Target: molybdopterin synthase subunit MoaD, from Ekhidna: MIVVKAFGHVKEVLGSELEVNRELIDVKSLRDYLGNEYPTIVWSTVAIAVNKKYVQDPDPISPGDEIALIPPVSGG

Starting minibinder: SARRTWRSLSPRERREFRSIRRAARRQGPTPRVASRISPSLTQAAVVLPIELLEEGEPLESPEAREIFGASQTVLDVLVAARAAQ

Co-folded model of the target and the binder:
Amino acid sequence: MIVVKAFGHVKEVLGSELEVNRELIDVKSLRDYLGNEYPTIVWSTVAIAVNKKYVQDPDPISPGDEIALIPPVSGG
Amino acid sequence: SARRTWRSLSPRERREFRSIRRAARRQGPTPRVASRISPSLTQAAVVLPIELLEEGEPLESPEAREIFGASQTVLDVLVAARAAQ
């Protein structure tokens, strides 16, 4: 189980905090899961942090990790 | 309670935030601009928004709003560069 904290417009869709009870081994699998569950969000534009550290899709996720979903502020 | 804010950033970090925002405005969020972002700046750009929002601190000062915006620009560049790969 991982805890996902959502910000900005992502928070409006997911709520501020979501528990994901799935075996997700890396950031890519989390991004794919969220894309399937919340298809209205363009997840390729969302920065993902694991335990307050910016991560890339191949980076691992472990049970108990705290995830932050940080969307862009503007299209800029 | 202890919080990370604009004032907790080193002068070097502040200069780097401003430099990246200028470069992104001129050149767009390209891999070349992304390559200029240091690991420490990346970490600050992630931590500042999270800690400010978790602490419930409003963005009351113009300086705090500026650095929050610059933090988001840094993340936008990193995300866009990843998507272009």
């Amino acid at each position: 189980m991982i805890v996902v904290k959502a910000f900005g417009h992502v928070k409006e869709v997911l709520g501020s905090e979501l528990e994901v009870n799935r075996e997700l081994i890396d950031v890519k699998s989390l991004r794919d899961y969220l894309g399937n569950e919340y298809p209205t969000i363009v997840w390729s534009t969302v920065a993902i942090a694991v335990n307050k550290k910016y991560v890339q899709d191949p980076d691992p996720i472990s049970p108990g990790d705290e995830i932050a979903l940080i969307p862009p502020v503007s299209g800029g | 309670s202890a919080r990370r804010t604009w004032r907790s950033l080193s002068p070097r970090e502040r200069r780097e935030f401003r430099s990246i925002r200028r470069a992104a405005r001129r050149q767009g969020p390209t891999p070349r601009v992304a390559s200029r972002i240091s690991p420490s700046l990346t970490q600050a750009a992630v931590v500042l928004p999270i800690e400010l929002l978790e602490e419930g601190e409003p963005l009351e000062s113009p300086e705090a709003r500026e650095i929050f915006g610059a933090s988001q620009t840094v993340l936008d560049v990193l995300v866009a560069a990843r998507a272009a790969q």

All structures and effects on binding below were predicted by computer, and none was measured.

## Mutant 1

Against the starting design, the first baseline, p.Arg82Asn was predicted to be equivalent. Arg82, in binder helix 5, had hydrogen-bonded to the backbone of target Ser44 while lying near the like-charged Arg31. Asparagine instead touched target Gln56, and binder Val79 gained contact with target Tyr54. The lost bond and the relieved repulsion may have cancelled out. Arg82 stayed.

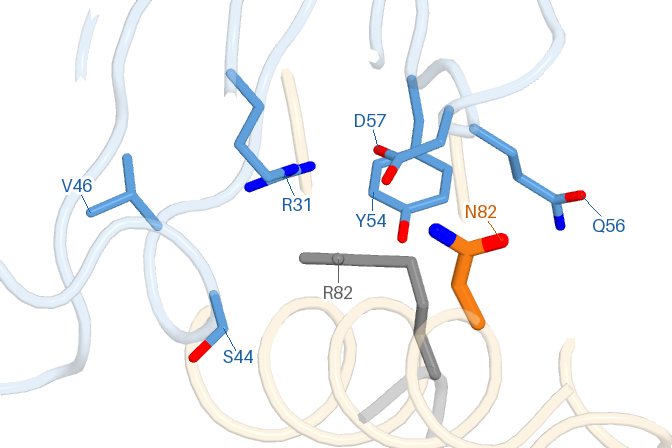
p.Arg82Asn near target Arg31, Ser44 and Gln56, with the old side chain gray, the new one orange and target residues blue. Throughout, dashed lines are the polar contacts of just the one model drawn; some don't hold up in repeat predictions, and the text doesn't count them.

## Mutant 2

p.Leu53Val was likely a wash for binding. Leu53, in binder helix 4, had rested against target Phe7. The mutant could not be placed reliably, so whether the shorter valine still reached that ring was unclear. The baseline was unchanged.

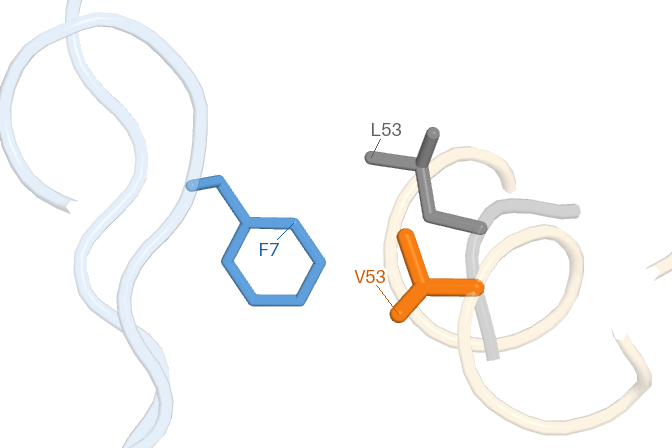
p.Leu53Val beside target Phe7.

## Mutant 3

For p.Val46Trp/p.Leu53Lys/p.Gln72Trp, predicted binding was lower. Binder Val46 had lain against target Lys52 and Tyr54, Leu53 against target Phe7, and Gln72 against target Val73. No dependable binding mode emerged. Crowding by either tryptophan, or a charge beside Phe7, could have been responsible, and all three were dropped.

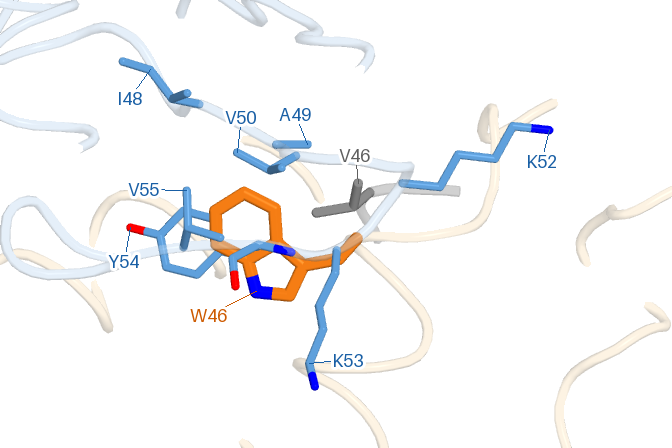
p.Val46Trp laid onto the earlier design's pose, near target Lys52, Lys53 and Tyr54.

## Mutant 4

In a word, the prediction for p.Gln43Ile/p.Leu53Tyr/p.Leu75Phe was worse. Isoleucine could not make the side-chain hydrogen bond from binder Gln43 to the backbone of target Lys52. Aromatic rings replaced the leucines that had met target Phe7 (Leu53) and target Ala47 and Ile70 (Leu75). The new contacts were uncertain, no single cause stood out, and the mutant was discarded.

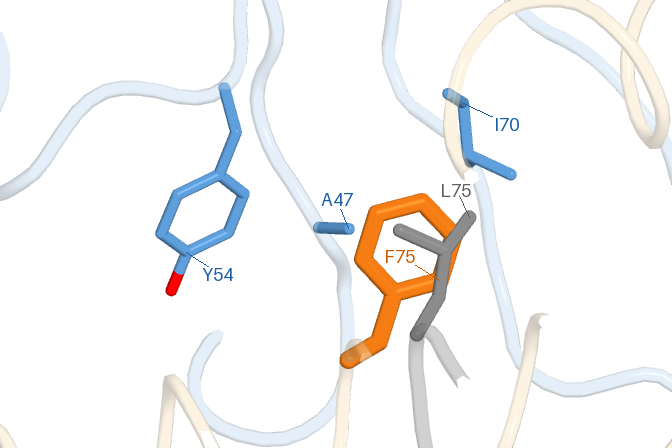
p.Leu75Phe with target Ala47, Tyr54 and Ile70.

## Mutant 5

The p.Gln43Ala/p.Gln72Leu/p.Leu78His mutant was modelled as a looser binder than the baseline. It removed the binder glutamine bonded to the target Lys52 backbone, made the residue beside target Val73 nonpolar, and replaced the leucine on target Tyr54 with a more polar ring. Without a trustworthy model of the complex, these effects could not be separated. None was kept.

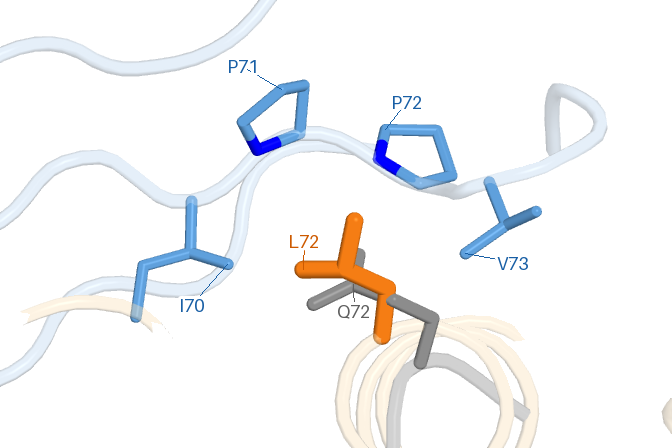
p.Gln72Leu alongside target Ile70, Pro71, Pro72 and Val73.

## Mutant 6

Once p.Leu78Ser was made, the binder was expected to grip more loosely than the baseline. Leu78, in binder helix 5, had covered part of target Tyr54. The mutant's placement was uncertain, but a small, polar serine probably could not replace that hydrophobic contact. Leucine was retained.

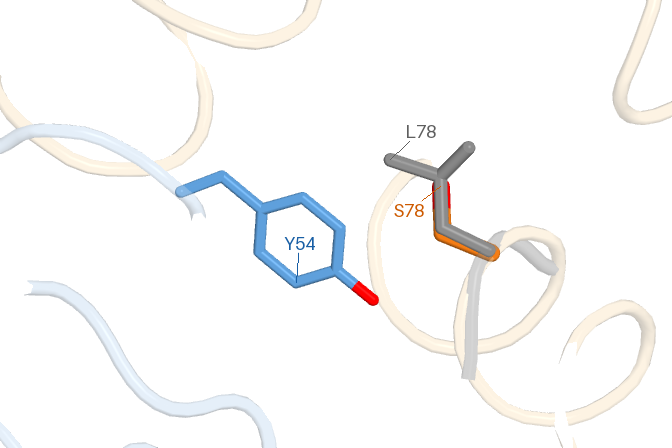
p.Leu78Ser laid onto the earlier design's pose, beside target Tyr54.

## Mutant 7

Compared with the baseline, p.Pro49Val was predicted to be far better. Pro49, in binder helix 4, had made no consistent target contact, whereas valine settled against target Ile70. Elsewhere, binder Gln72 gained a hydrogen bond to the target Pro71 backbone and binder Phe68 reached target Val73. Target Phe7 gained contact with binder Glu54 and lost it with Ile50.

Valine plausibly added a well-sized hydrophobic contact. Because proline lacks a backbone NH, its removal may also have steadied the helix. This mutant became the baseline.

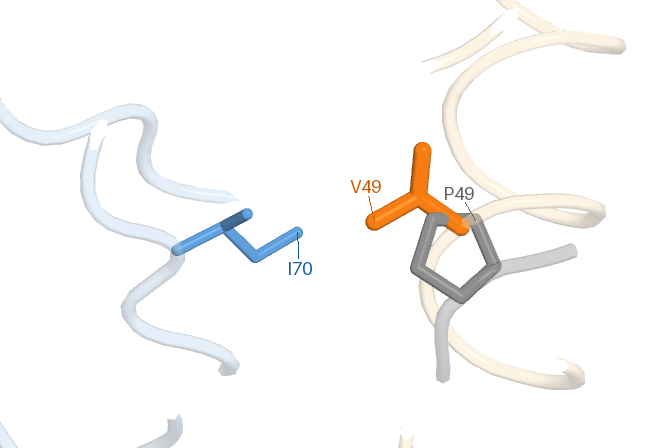
p.Pro49Val next to target Ile70.

## Mutant 8

p.Ala83Leu was likely an improvement in binding. Ala83, near the end of binder helix 5, had only grazed target Ser44, while leucine made full contact with it. The longer side chain probably buried more surface at this edge of the interface. It joined Val49 in the baseline.

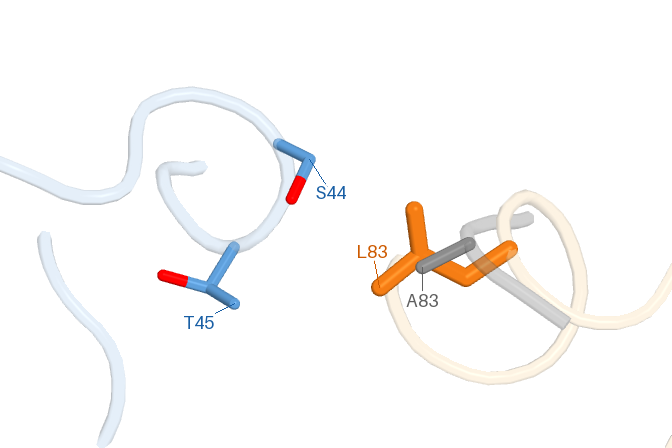
p.Ala83Leu with target Ser44 and Thr45.

## Mutant 9

With p.Gln43Tyr, computed binding was far lower. In the current baseline, Gln43 of binder helix 4 lay against target Lys53, but tyrosine merely brushed target Lys52. Binder Val49 also lost target Ile70, and binder Ile50 lost target Lys52 and Ala68. Losses further along the helix suggested that the ring had shifted its seating. Gln43 stayed.

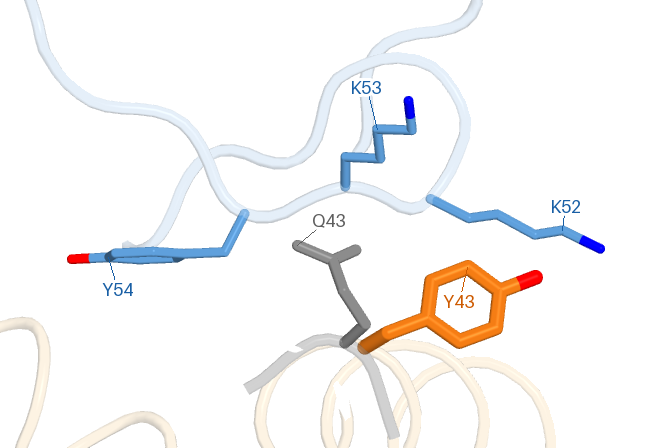
p.Gln43Tyr near target Lys52, Lys53 and Tyr54.

## Mutant 10

The predicted verdict on p.Val79Leu was far worse. Val79, in binder helix 5, had touched target Thr45 and Ala47. Leucine kept only Thr45, although binder Leu75 picked up target Tyr54. The site seemed to suit compact, beta-branched valine better than a longer side chain, and valine was kept.

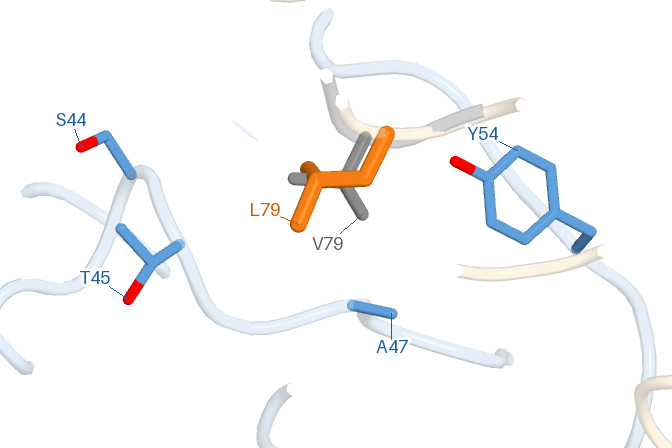
p.Val79Leu among target Ser44, Thr45, Ala47 and Tyr54.

## Mutant 11

p.Asp76Met gave a looser predicted binder than the baseline. Asp76, in binder helix 5, had contacted target Pro72 and hydrogen-bonded to the backbone of Val73. Methionine lost both interactions and only skimmed Val73. An exposed loop backbone needs polar partners, which probably explained the advantage of aspartate. The substitution was dropped.

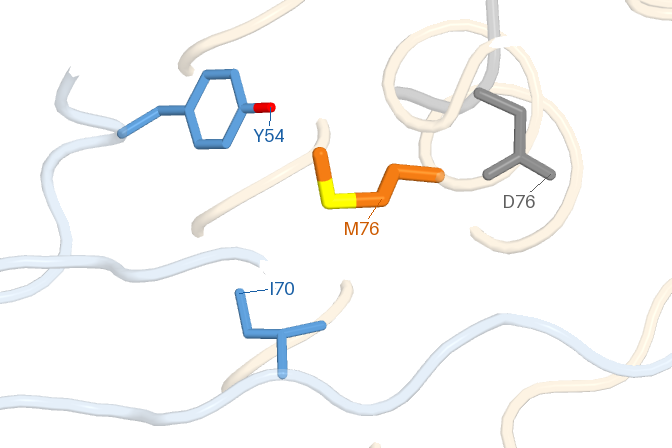
p.Asp76Met with the old binder laid onto the new pose, showing target Tyr54 and Ile70.

## Mutant 12

With p.Leu75Phe made on its own, the binder was expected to hold far more loosely than the baseline. Leu75, in binder helix 5, had been touching target Ile70. Phenylalanine reached target Ala47 and Tyr54 as well, but binder Ile50 lost its contact with Ile70. Despite its wider reach, the ring may have acted as a wedge that displaced its neighbour. It was not carried forward.

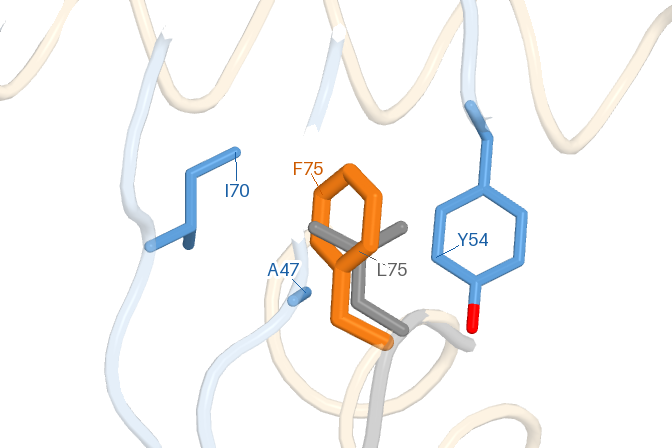
p.Leu75Phe amid target Ala47, Tyr54 and Ile70.

## Mutant 13

Relative to the baseline, p.Phe68Trp was predicted to be worse. Both rings, in binder helix 5, lay against target Val73, but in the mutant binder Asp76 lost contact with target Pro72. The larger indole gained no new partner and may have nudged this target loop away. Phe68 remained.

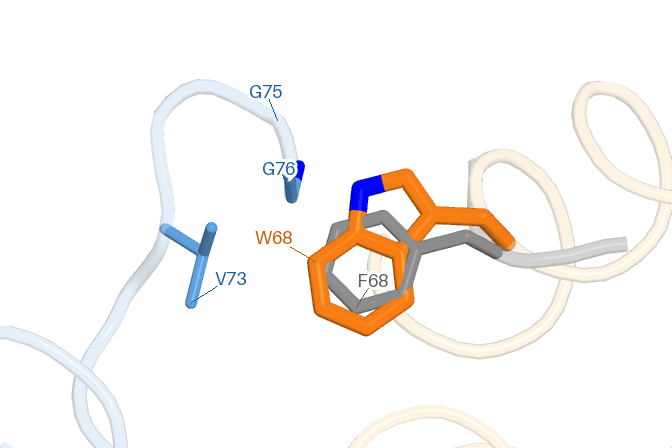
p.Phe68Trp near target Val73, Gly75 and Gly76.

## Mutant 14

p.Glu13Asp/p.Phe17Leu/p.Leu75Val was likely a gain for binding. Positions 13 and 17, in binder helix 2, had no lasting target contact before or after. At position 75, leucine's contact with target Ile70 gave way to a light touch of valine on Ala47. Binder Glu51 gained a salt bridge with target Lys52, while binder Val46 lost contact with that lysine and binder Glu54 came near the like-charged target Glu66.

Less bulk at position 75 may have let the helices settle, consistent with the poor showing of phenylalanine there. The helix 2 substitutions could also have acted through the fold, so none could be credited alone. All three entered the baseline.

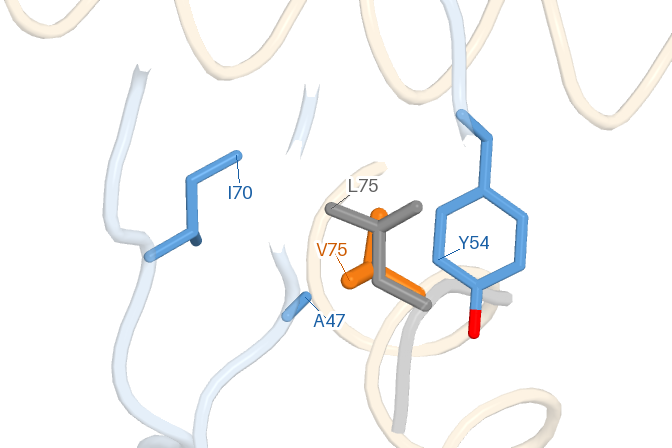
p.Leu75Val with target Ala47, Tyr54 and Ile70.

## Mutant 15

For p.Glu54Asn/p.Gln72Glu/p.Leu78Met, modelled binding was far lower. Binder Glu54 had formed a salt bridge with target Lys5 and touched Phe7, though it sat near Glu66. Binder Gln72 had touched target Val73 and hydrogen-bonded to the Pro71 backbone, and Leu78 had rested on target Tyr54.

No reliable arrangement was found for the mutant. Asparagine cannot form a salt bridge, and charged glutamate cannot donate a hydrogen bond to a carbonyl, so either could have contributed, as could the more flexible methionine. The baseline stood.

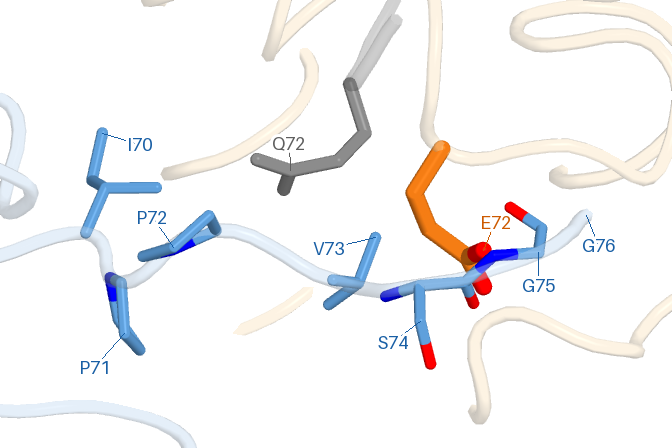
p.Gln72Glu laid onto the earlier design's pose, near target Pro71, Pro72 and Val73.

## Mutant 16

Summed up briefly, the forecast for p.Ile50Phe/p.Glu55Asp/p.Asp76Ile was far worse. Binder Ile50 had nestled among target Lys52, Ala68 and Ile70, Glu55 had no regular target partner, and Asp76 had engaged target Pro72 and the Val73 backbone. The mutant's position was unresolved. Crowding at 50 and a lost hydrogen bond at 76 were plausible causes, the latter echoing p.Asp76Met. None of the three was kept.

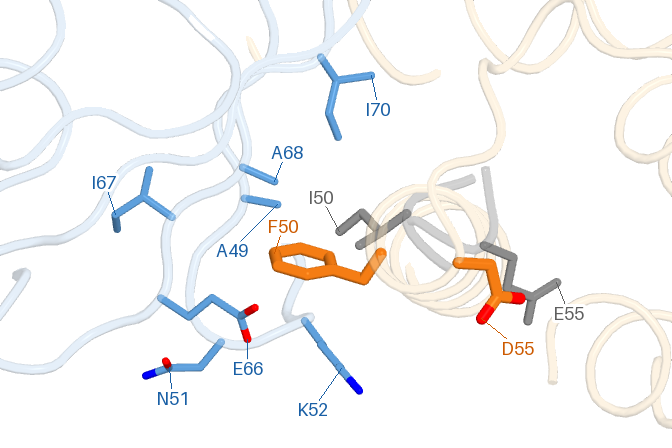
p.Ile50Phe/p.Glu55Asp near target Lys52, Glu66, Ala68 and Ile70.

## Mutant 17

The p.Val49Tyr mutant was computed to bind far more loosely than the baseline. Tyrosine, in binder helix 4, still met target Ile70, but binder Gln72 lost its hydrogen bond to the target Pro71 backbone and Asp76 lost target Pro72. The larger side chain probably pushed that loop away from binder helix 5. Val49 stayed.

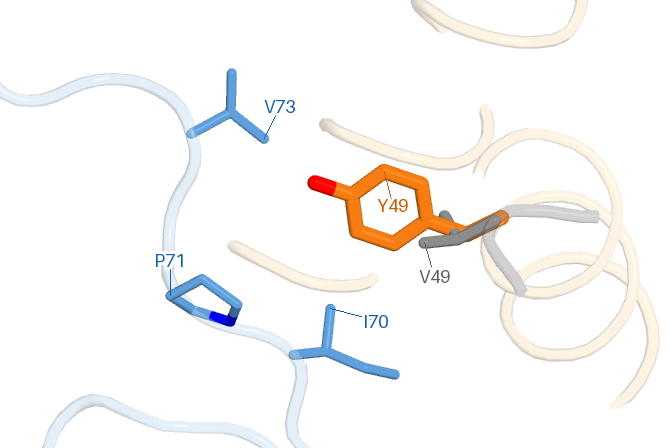
p.Val49Tyr beside target Ile70, Pro71 and Val73.

## Final design

The best design was mutant 14, carrying p.Glu13Asp/p.Phe17Leu/p.Pro49Val/p.Leu75Val/p.Ala83Leu relative to the start. It was predicted to bind far better than the starting design, and its interface was modelled with confidence.

Final sequence: SARRTWRSLSPRDRRELRSIRRAARRQGPTPRVASRISPSLTQAAVVLVIELLEEGEPLESPEAREIFGASQTVVDVLVAARLAQ

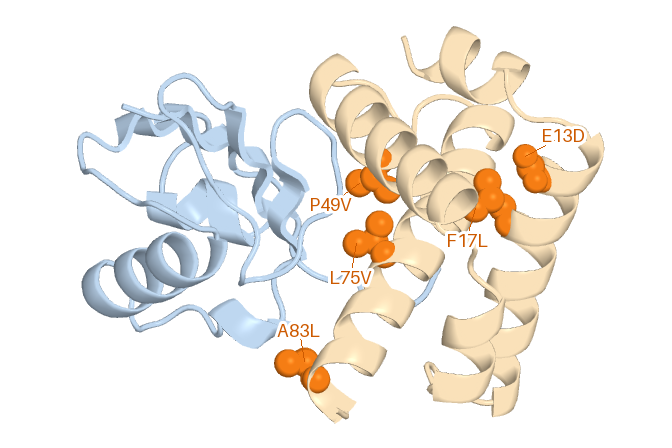
The whole final complex, with the target pale blue, the binder pale orange and side chains that differ from the start as orange spheres.

## What the predictions favored

The predictions favored small to medium aliphatic side chains on binder helices 4 and 5. Val49 and Ile50 covered target Ile70, with Ile50 also reaching Lys52 and Ala68. Binder Thr42, Val46 and Leu78 gathered on target Tyr54, Val79 fitted Thr45 and Ala47, and Leu83 extended coverage over Ser44 and Thr45. Support from single substitutions was clearest at 49, 78, 79 and 83. Valine at 75 was favored only in combination, and position 53, by target Phe7, appeared to tolerate leucine or valine.

Polar binder residues completed the modelled interface. Gln72 and Asp76 hydrogen-bonded to the target backbone at Pro71 and Val73, Gln43 lay against target Lys53, and Glu51 and Glu54 paired with target Lys52 and Lys5. Of these, only Gln43 and Asp76 were tested alone. Arg82 could give way to asparagine with little predicted effect.

The predictions disfavored added bulk: tyrosine at 43 or 49, tryptophan at 68, phenylalanine at 75 and even leucine at 79. They also argued against trading the hydrophobic Leu78 for serine or the hydrogen-bonding Asp76 for a nonpolar residue. Overall, they favored filling small gaps without disturbing neighbouring contacts.